# Tuning a minibinder against an Elizabethkingia lipocalin-like protein

The target was a lipocalin-like domain-containing protein from Elizabethkingia: MKRTIKILAIAIATLGVVTTSCSSNRDDEHQTAKYNVTGNWHITAYIDSLGNVADHSKDNYYMEFDKDMSYITNYLDQNVSGKYVYEGSDRVIVSTNVKGKVYYKITKMTGNELELTTYTPDGQDAGETYRLKK

The starting design was a 64-residue helical minibinder: QPPPDLSDEQLVRRIERALLRLYELRGGSAETERLYRQIYRRYPDHPTAISEAIDRYRARVAAQ

Backbone model:
Amino acid sequence: MKRTIKILAIAIATLGVVTTSCSSNRDDEHQTAKYNVTGNWHITAYIDSLGNVADHSKDNYYMEFDKDMSYITNYLDQNVSGKYVYEGSDRVIVSTNVKGKVYYKITKMTGNELELTTYTPDGQDAGETYRLKK
Amino acid sequence: QPPPDLSDEQLVRRIERALLRLYELRGGSAETERLYRQIYRRYPDHPTAISEAIDRYRARVAAQ
Repeated sequence: MKRTIKILAIAIATLGVVTTSCSSNRDDEHQTAKYNVTGNWHITAYIDSLGNVADHSKDNYYMEFDKDMSYITNYLDQNVSGKYVYEGSDRVIVSTNVKGKVYYKITKMTGNELELTTYTPDGQDAGETYRLKK
Repeated sequence: QPPPDLSDEQLVRRIERALLRLYELRGGSAETERLYRQIYRRYPDHPTAISEAIDRYRARVAAQ
């Protein structure tokens, strides 16, 4: 079977300050969830654990978080589905059908932008970031 | 902007993860060597952390 490797175009990116824009806290919901990640999000960039940026603004990669707590991504043409749950105020855990669990911290959220940064089950920063845009 | 200061253990984990990700994407020896050169160029003052990360990476790949 032929695999097309979407080789991460490794550029040494000296990314500047990540700007986070959060609205005021709303404690109108439950003890935990502060963000609503539902939607079909275009993956505009992937940043590896060393800070190298793969620009995907012209690609058709997405993550979809549905209201029924289902999850789908096509990243790198590898279709993966599963379910997600919120953990705490700013975390999302995705349980996939083929790759196990992925732990995300929400590191930025605006009305049309979302950044998810991975961490390990023991709580250590994993450092991979997905930039998402509606 | 220079990268933030990382502890040696954080740097080891990040280097190992980048190598494993390249392996998962089926990068060949040329891509792996380019990543090695980038890592040594970016973290010249951390040779022990780079060496440990490469050792962990190789052990993980050999176990598969």

The site spanned several target strands and loops. The binder's first helix lay across target S49, L50 and the acidic stretch from D122 to E128, reaching L76 and Y130. Its second helix met target L50 and N52. Everything said here about structure and binding comes from computed predictions, not measurements.

Each variant was made from the best design up to that point, called the working design.

## The first helix and its surroundings

The first variant changed Q to R at position 10, where glutamine had no stable contact with the target. It ranked worse. The arginine formed a salt bridge with target D125, but the binder also shifted, and the contacts did not explain the decline.

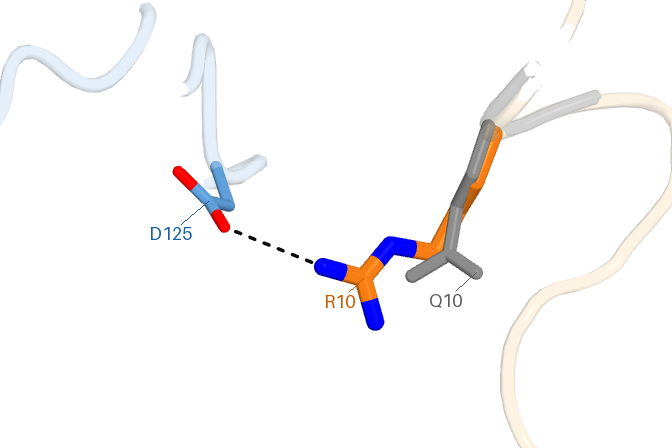
Q to R at position 10, with the old side chain in gray, the new one in orange and target D125 in blue. Here and below, any dashes link polar atoms that lie close in one sampled model; a bond that most other predictions lack is treated as absent in the text.

Next came Q to K at position 1 with R to M at position 17. Binder Q1 had grazed target T14 and G16, while R17 had rested against target S49, A126 and E128. The pair was inferior by the score. No reliable placement emerged, and neither mutation could be blamed individually.

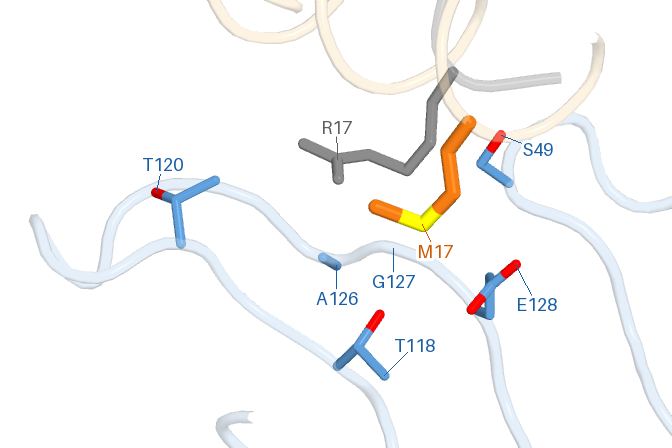
R to M at position 17, near target S49, A126 and E128.

Another variant combined L to F at position 25 with I to W at position 39. The leucine had touched target L76, and the isoleucine target L50. This was predicted to diminish binding greatly. The binder's position became uncertain, perhaps because one or both rings fitted poorly.

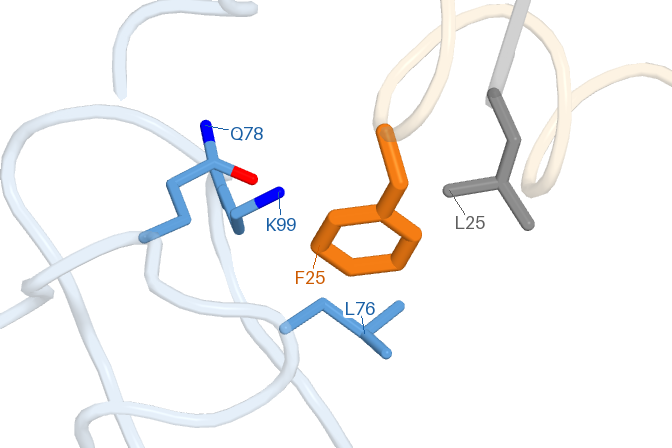
L to F at position 25, near target L76, Q78 and K99.

R to V at position 17 replaced the arginine lying against target S49, A126 and E128. It ranked better and became the working design. In a shifted pose, valine still met target S49 and E128, and binder R13 gained contact with target T120. Binder R21 lost its hydrogen bond to target Y130, and binder L25 drew away from target L76. A compact, branched side chain may have suited this spot better than a long, flexible one.

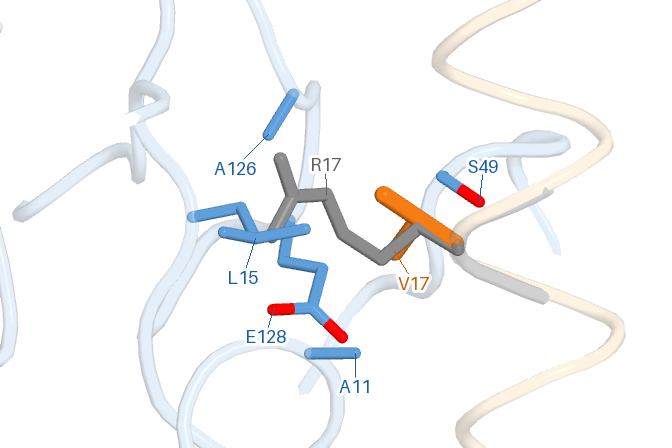
R to V at position 17 beside target S49, A126 and E128, with the old binder overlaid on the new pose.

V to R at position 17 was then paired with D to E at position 55. The valine had touched target S49 and E128, while the aspartate, in the third helix, had no regular partner. The variant ranked far worse. Arginine made a salt bridge with target E128 and binder R21 regained target Y130, but binder R13 lost target T120. The added polar contacts apparently did not compensate for the altered fit, though position 55 may also have contributed.

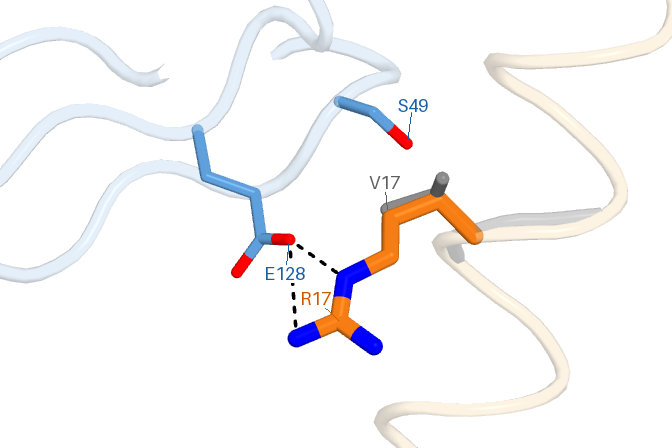
V to R at position 17 beside target S49 and E128, with the old binder overlaid on the new pose.

V to A at position 17 shortened the side chain facing target S49 and E128. This was predicted to be very harmful. The binder could not be placed with confidence, suggesting that a lone methyl group was too small to fill the space.

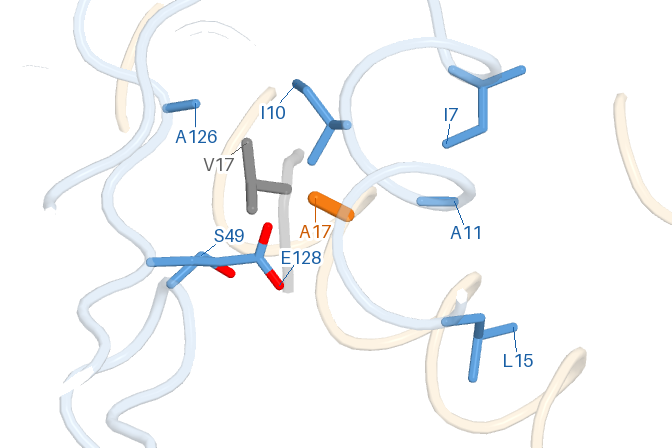
V to A at position 17, near target S49, A126 and E128.

## The binder's C-terminal edge

R to A at position 60 trimmed a third-helix residue with no lasting target contact. It was predicted to be harmless but offered no clear gain, so it was not kept. Alanine found no partner either, although the pose moved: binder E24 met target I7, and binder R13 left target T120.

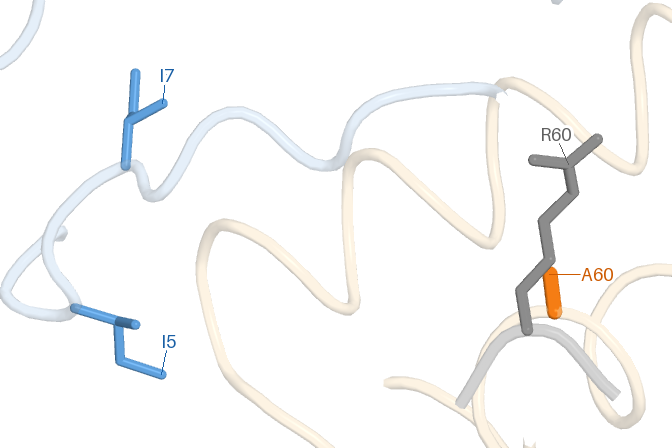
R to A at position 60, with target I5 and I7.

Q to Y at position 64 altered the terminal residue, which also lacked a consistent partner. The variant ranked about the same, and the working design stood. Despite a shift in pose, tyrosine made no stable contact, probably because it lay outside the interface.

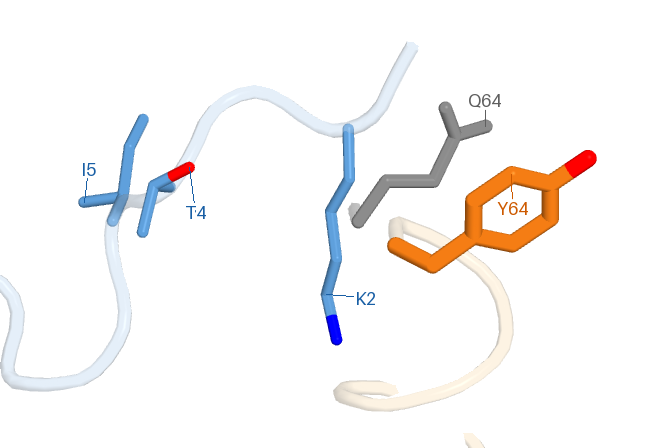
Q to Y at position 64, with target K2, T4 and I5.

## Along the first helix, from target S49 to Y130

R to E at position 14 came with R to A at position 21. Binder R14 had hydrogen-bonded to target S49 and formed a salt bridge with D125, while binder R21 had leaned on target I12 and Y46. The result was far inferior by the score, with no dependable pose. Glutamate may have been repelled by target D125, but the loss of R21 could also have mattered.

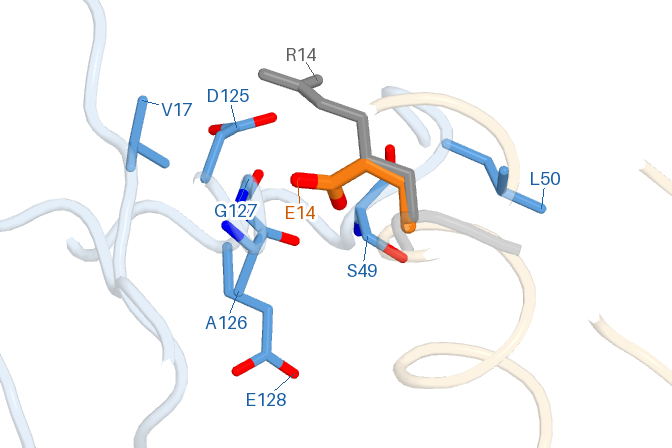
R to E at position 14 near target S49 and D125, with the variant overlaid on the earlier pose.

The next variant changed L to V at position 20 and L to Y at position 25. Binder L20 had no persistent contact, and L25 only brushed target L76. The pair was predicted to boost binding greatly, and both mutations joined V17 in the working design.

The binder resettled with Y25 against target Y75 and L76, making a backbone hydrogen bond to target Q78 and another hydrogen bond to target Y130. Binder V20 made no steady contact. Tyrosine, offering both a broad ring and a polar tip, was the likelier contributor, although the two mutations were not tested separately.

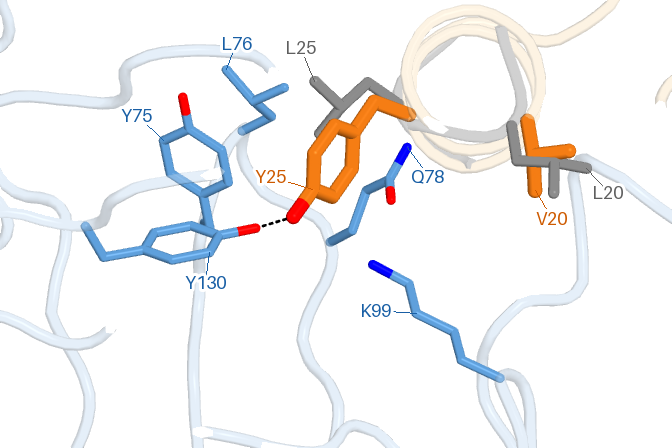
L to Y at position 25 and L to V at position 20, with target Y75, L76, Q78 and Y130 and the old binder overlaid on the new pose.

On this background, V to R at position 17 was tried alone, replacing the valine against target S49, A126 and E128. It ranked far worse. The salt bridge to target E128 appeared again, but binder R13 lost its packing against target T120 and Q124, and binder Y25 lost target Y75. Making room for arginine seemed to disturb contacts in both directions along the helix.

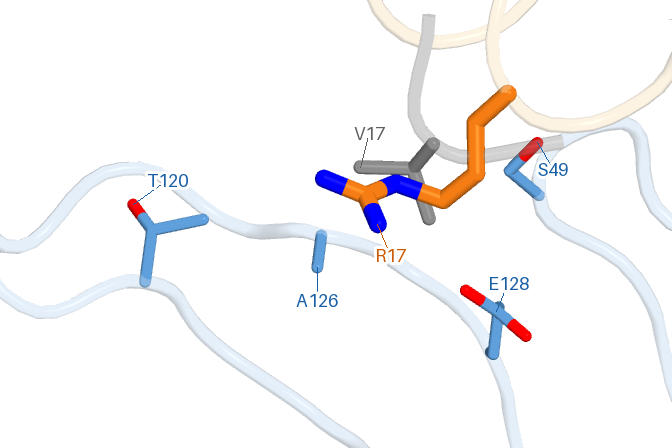
V to R at position 17, among target S49, T120, A126 and E128.

R to L at position 14 replaced a residue that hydrogen-bonded to target S49, touched G127 and paired with D125. The mutation was predicted to be highly harmful, and it left the binding mode unresolved. Leucine's side chain could supply neither charge nor hydrogen bonds, which this polar patch probably required.

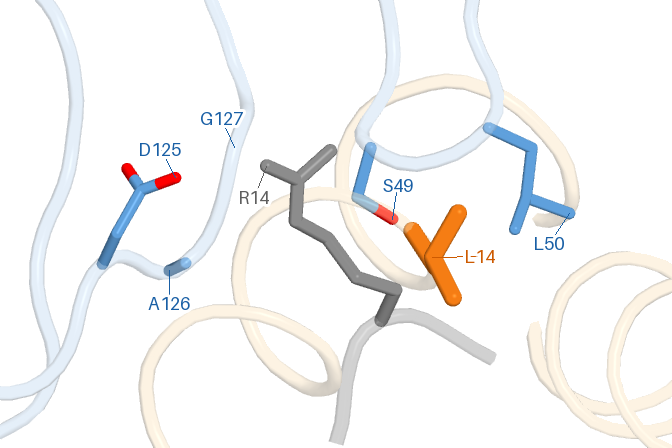
R to L at position 14 near target S49, D125 and G127, with the variant overlaid on the earlier pose.

V to R at position 17 and Y to L at position 25 together restored two starting residues. Valine had met target S49, A126 and E128, and tyrosine had engaged target Y75, L76, Q78 and Y130. By the score, this variant was far inferior. No trustworthy pose was found, plausibly because arginine's poor fit compounded the loss of the ring.

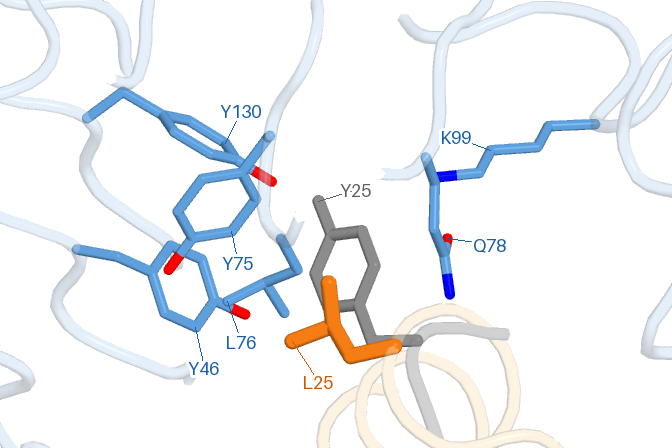
Y to L at position 25 near target Y75, L76, Q78 and Y130, with the variant overlaid on the earlier pose.

R to Y at position 13 was combined with Y to Q at position 23. The arginine had lain against target T120 and Q124, while the original tyrosine had no regular target partner. The combination ranked much worse. In the shifted pose, binder Y13 touched target I7, T120 and A126, and binder E9 formed a salt bridge with target R3. However, binder Y25 lost its bond to target Q78, and binder Y43 came away from target L50. Either mutation could have driven this seemingly poor trade.

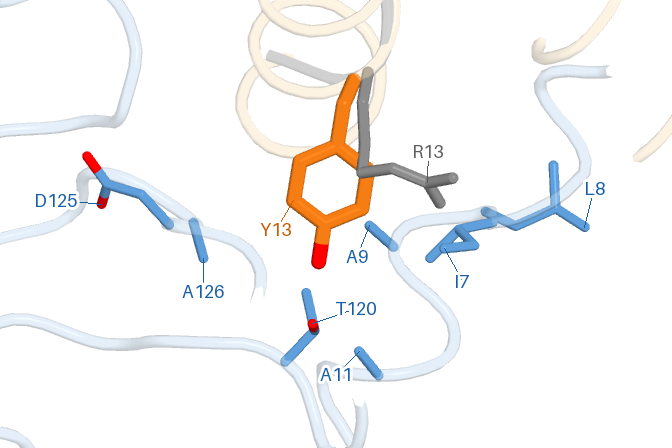
R to Y at position 13 near target I7, T120 and A126, with the old binder overlaid on the new pose.

## Around target L50 and L76

I to N at position 39 and Y to F at position 43 changed two residues that both rested on target L50. Predicted binding diminished sharply, and the binder had no well-defined placement. Putting polar asparagine against a leucine was a plausible cause, though the missing tyrosine hydroxyl could not be ruled out.

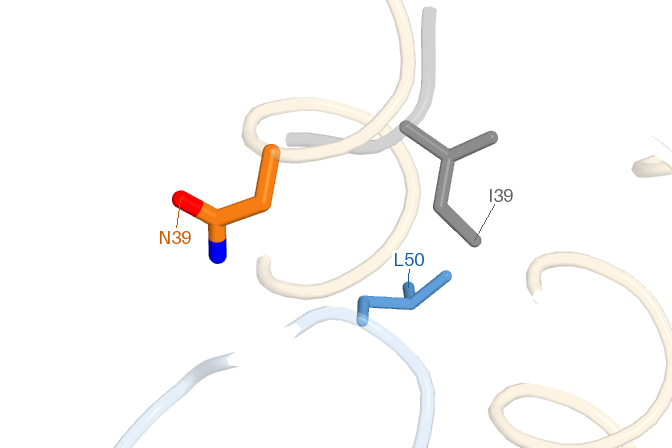
I to N at position 39 beside target L50, with the variant overlaid on the earlier pose.

Y to K at position 43 changed only the binder loop residue touching target L50. It ranked far worse. Lysine found no stable partner, and the binder moved so that its I15, Y57 and R60 met target L50 while its I39 lost contact. Hydrogen bonds from binder Y25 to target Q78 and from binder Q38 to target N52 also disappeared. The ring had probably helped seat the binder around L50.

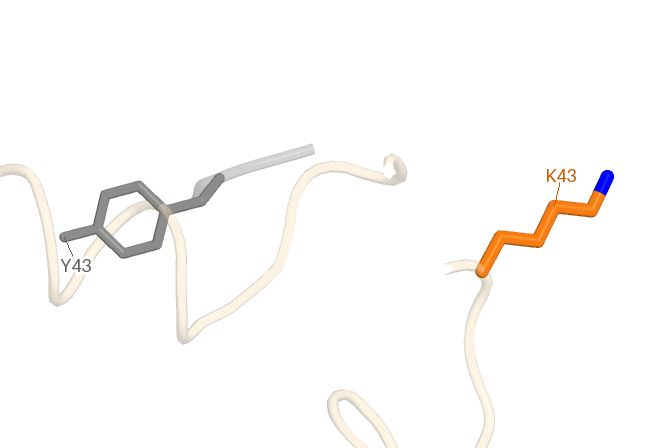
Y to K at position 43, with the old binder overlaid on the new pose and no target residue close enough to draw.

D to E at position 5 accompanied Y to L at position 25. The aspartate had no lasting contact, whereas the tyrosine had met target Y75, L76, Q78 and Y130. Together they were predicted to be very harmful. The pose changed, and leucine lay against target I7, L8 and I10 instead. This supported a role for tyrosine in positioning the helix, although an effect from position 5 remained possible.

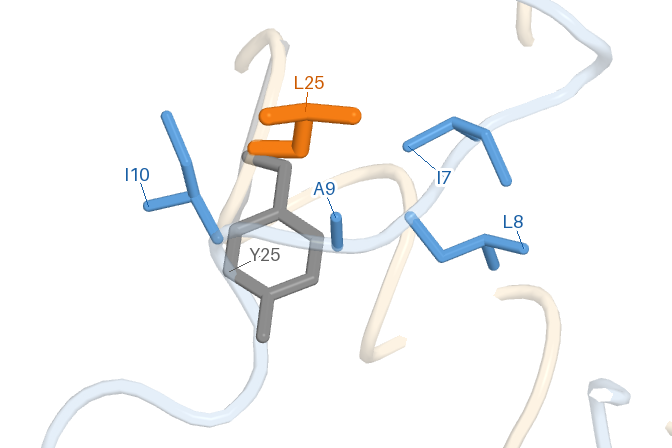
Y to L at position 25 near target I7, L8 and I10, with the old binder overlaid on the new pose.

## The whole interface

The best design overall carried R to V at position 17, L to V at position 20 and L to Y at position 25. It ranked far better than the start, and its interface was predicted with confidence.

Its sequence was: QPPPDLSDEQLVRRIEVALVRLYEYRGGSAETERLYRQIYRRYPDHPTAISEAIDRYRARVAAQ

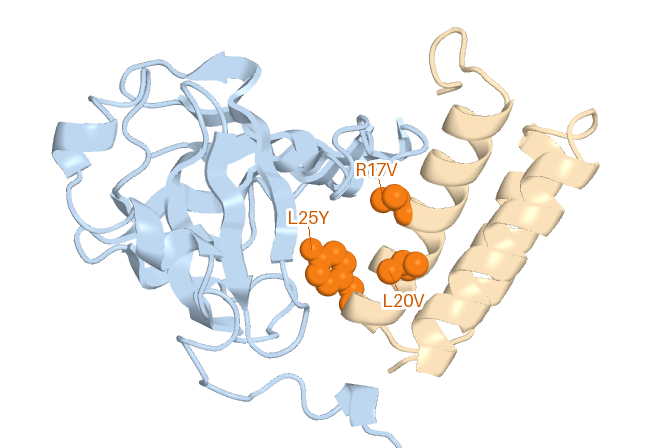
The final complex, with the target in pale blue, the binder in pale orange and the side chains that differ from the start as orange spheres.

Along the binder's first helix, the predictions favored arginine at position 14, pairing with target D125 and hydrogen-bonding to S49, and compact valine at position 17, against target S49, A126 and E128. At position 25 they favored tyrosine, in the company of V20, for packing against target Y75 and L76 and hydrogen bonds to Q78 and Y130. Binder R13, R21 and R26 added contacts with target T120, E128 and L76, respectively.

Around target L50, the predictions favored nonpolar and aromatic cover from binder A18, I39 and Y43, with binder Q38 and R42 hydrogen-bonding to target N52.

They disfavored leucine at position 14, arginine or alanine at 17 and lysine at 43, while the mutations at 60 and 64 made little difference. New salt bridges from positions 10 and 17 came with worse rankings, so on this target the predictions favored a close fit over extra charge pairs.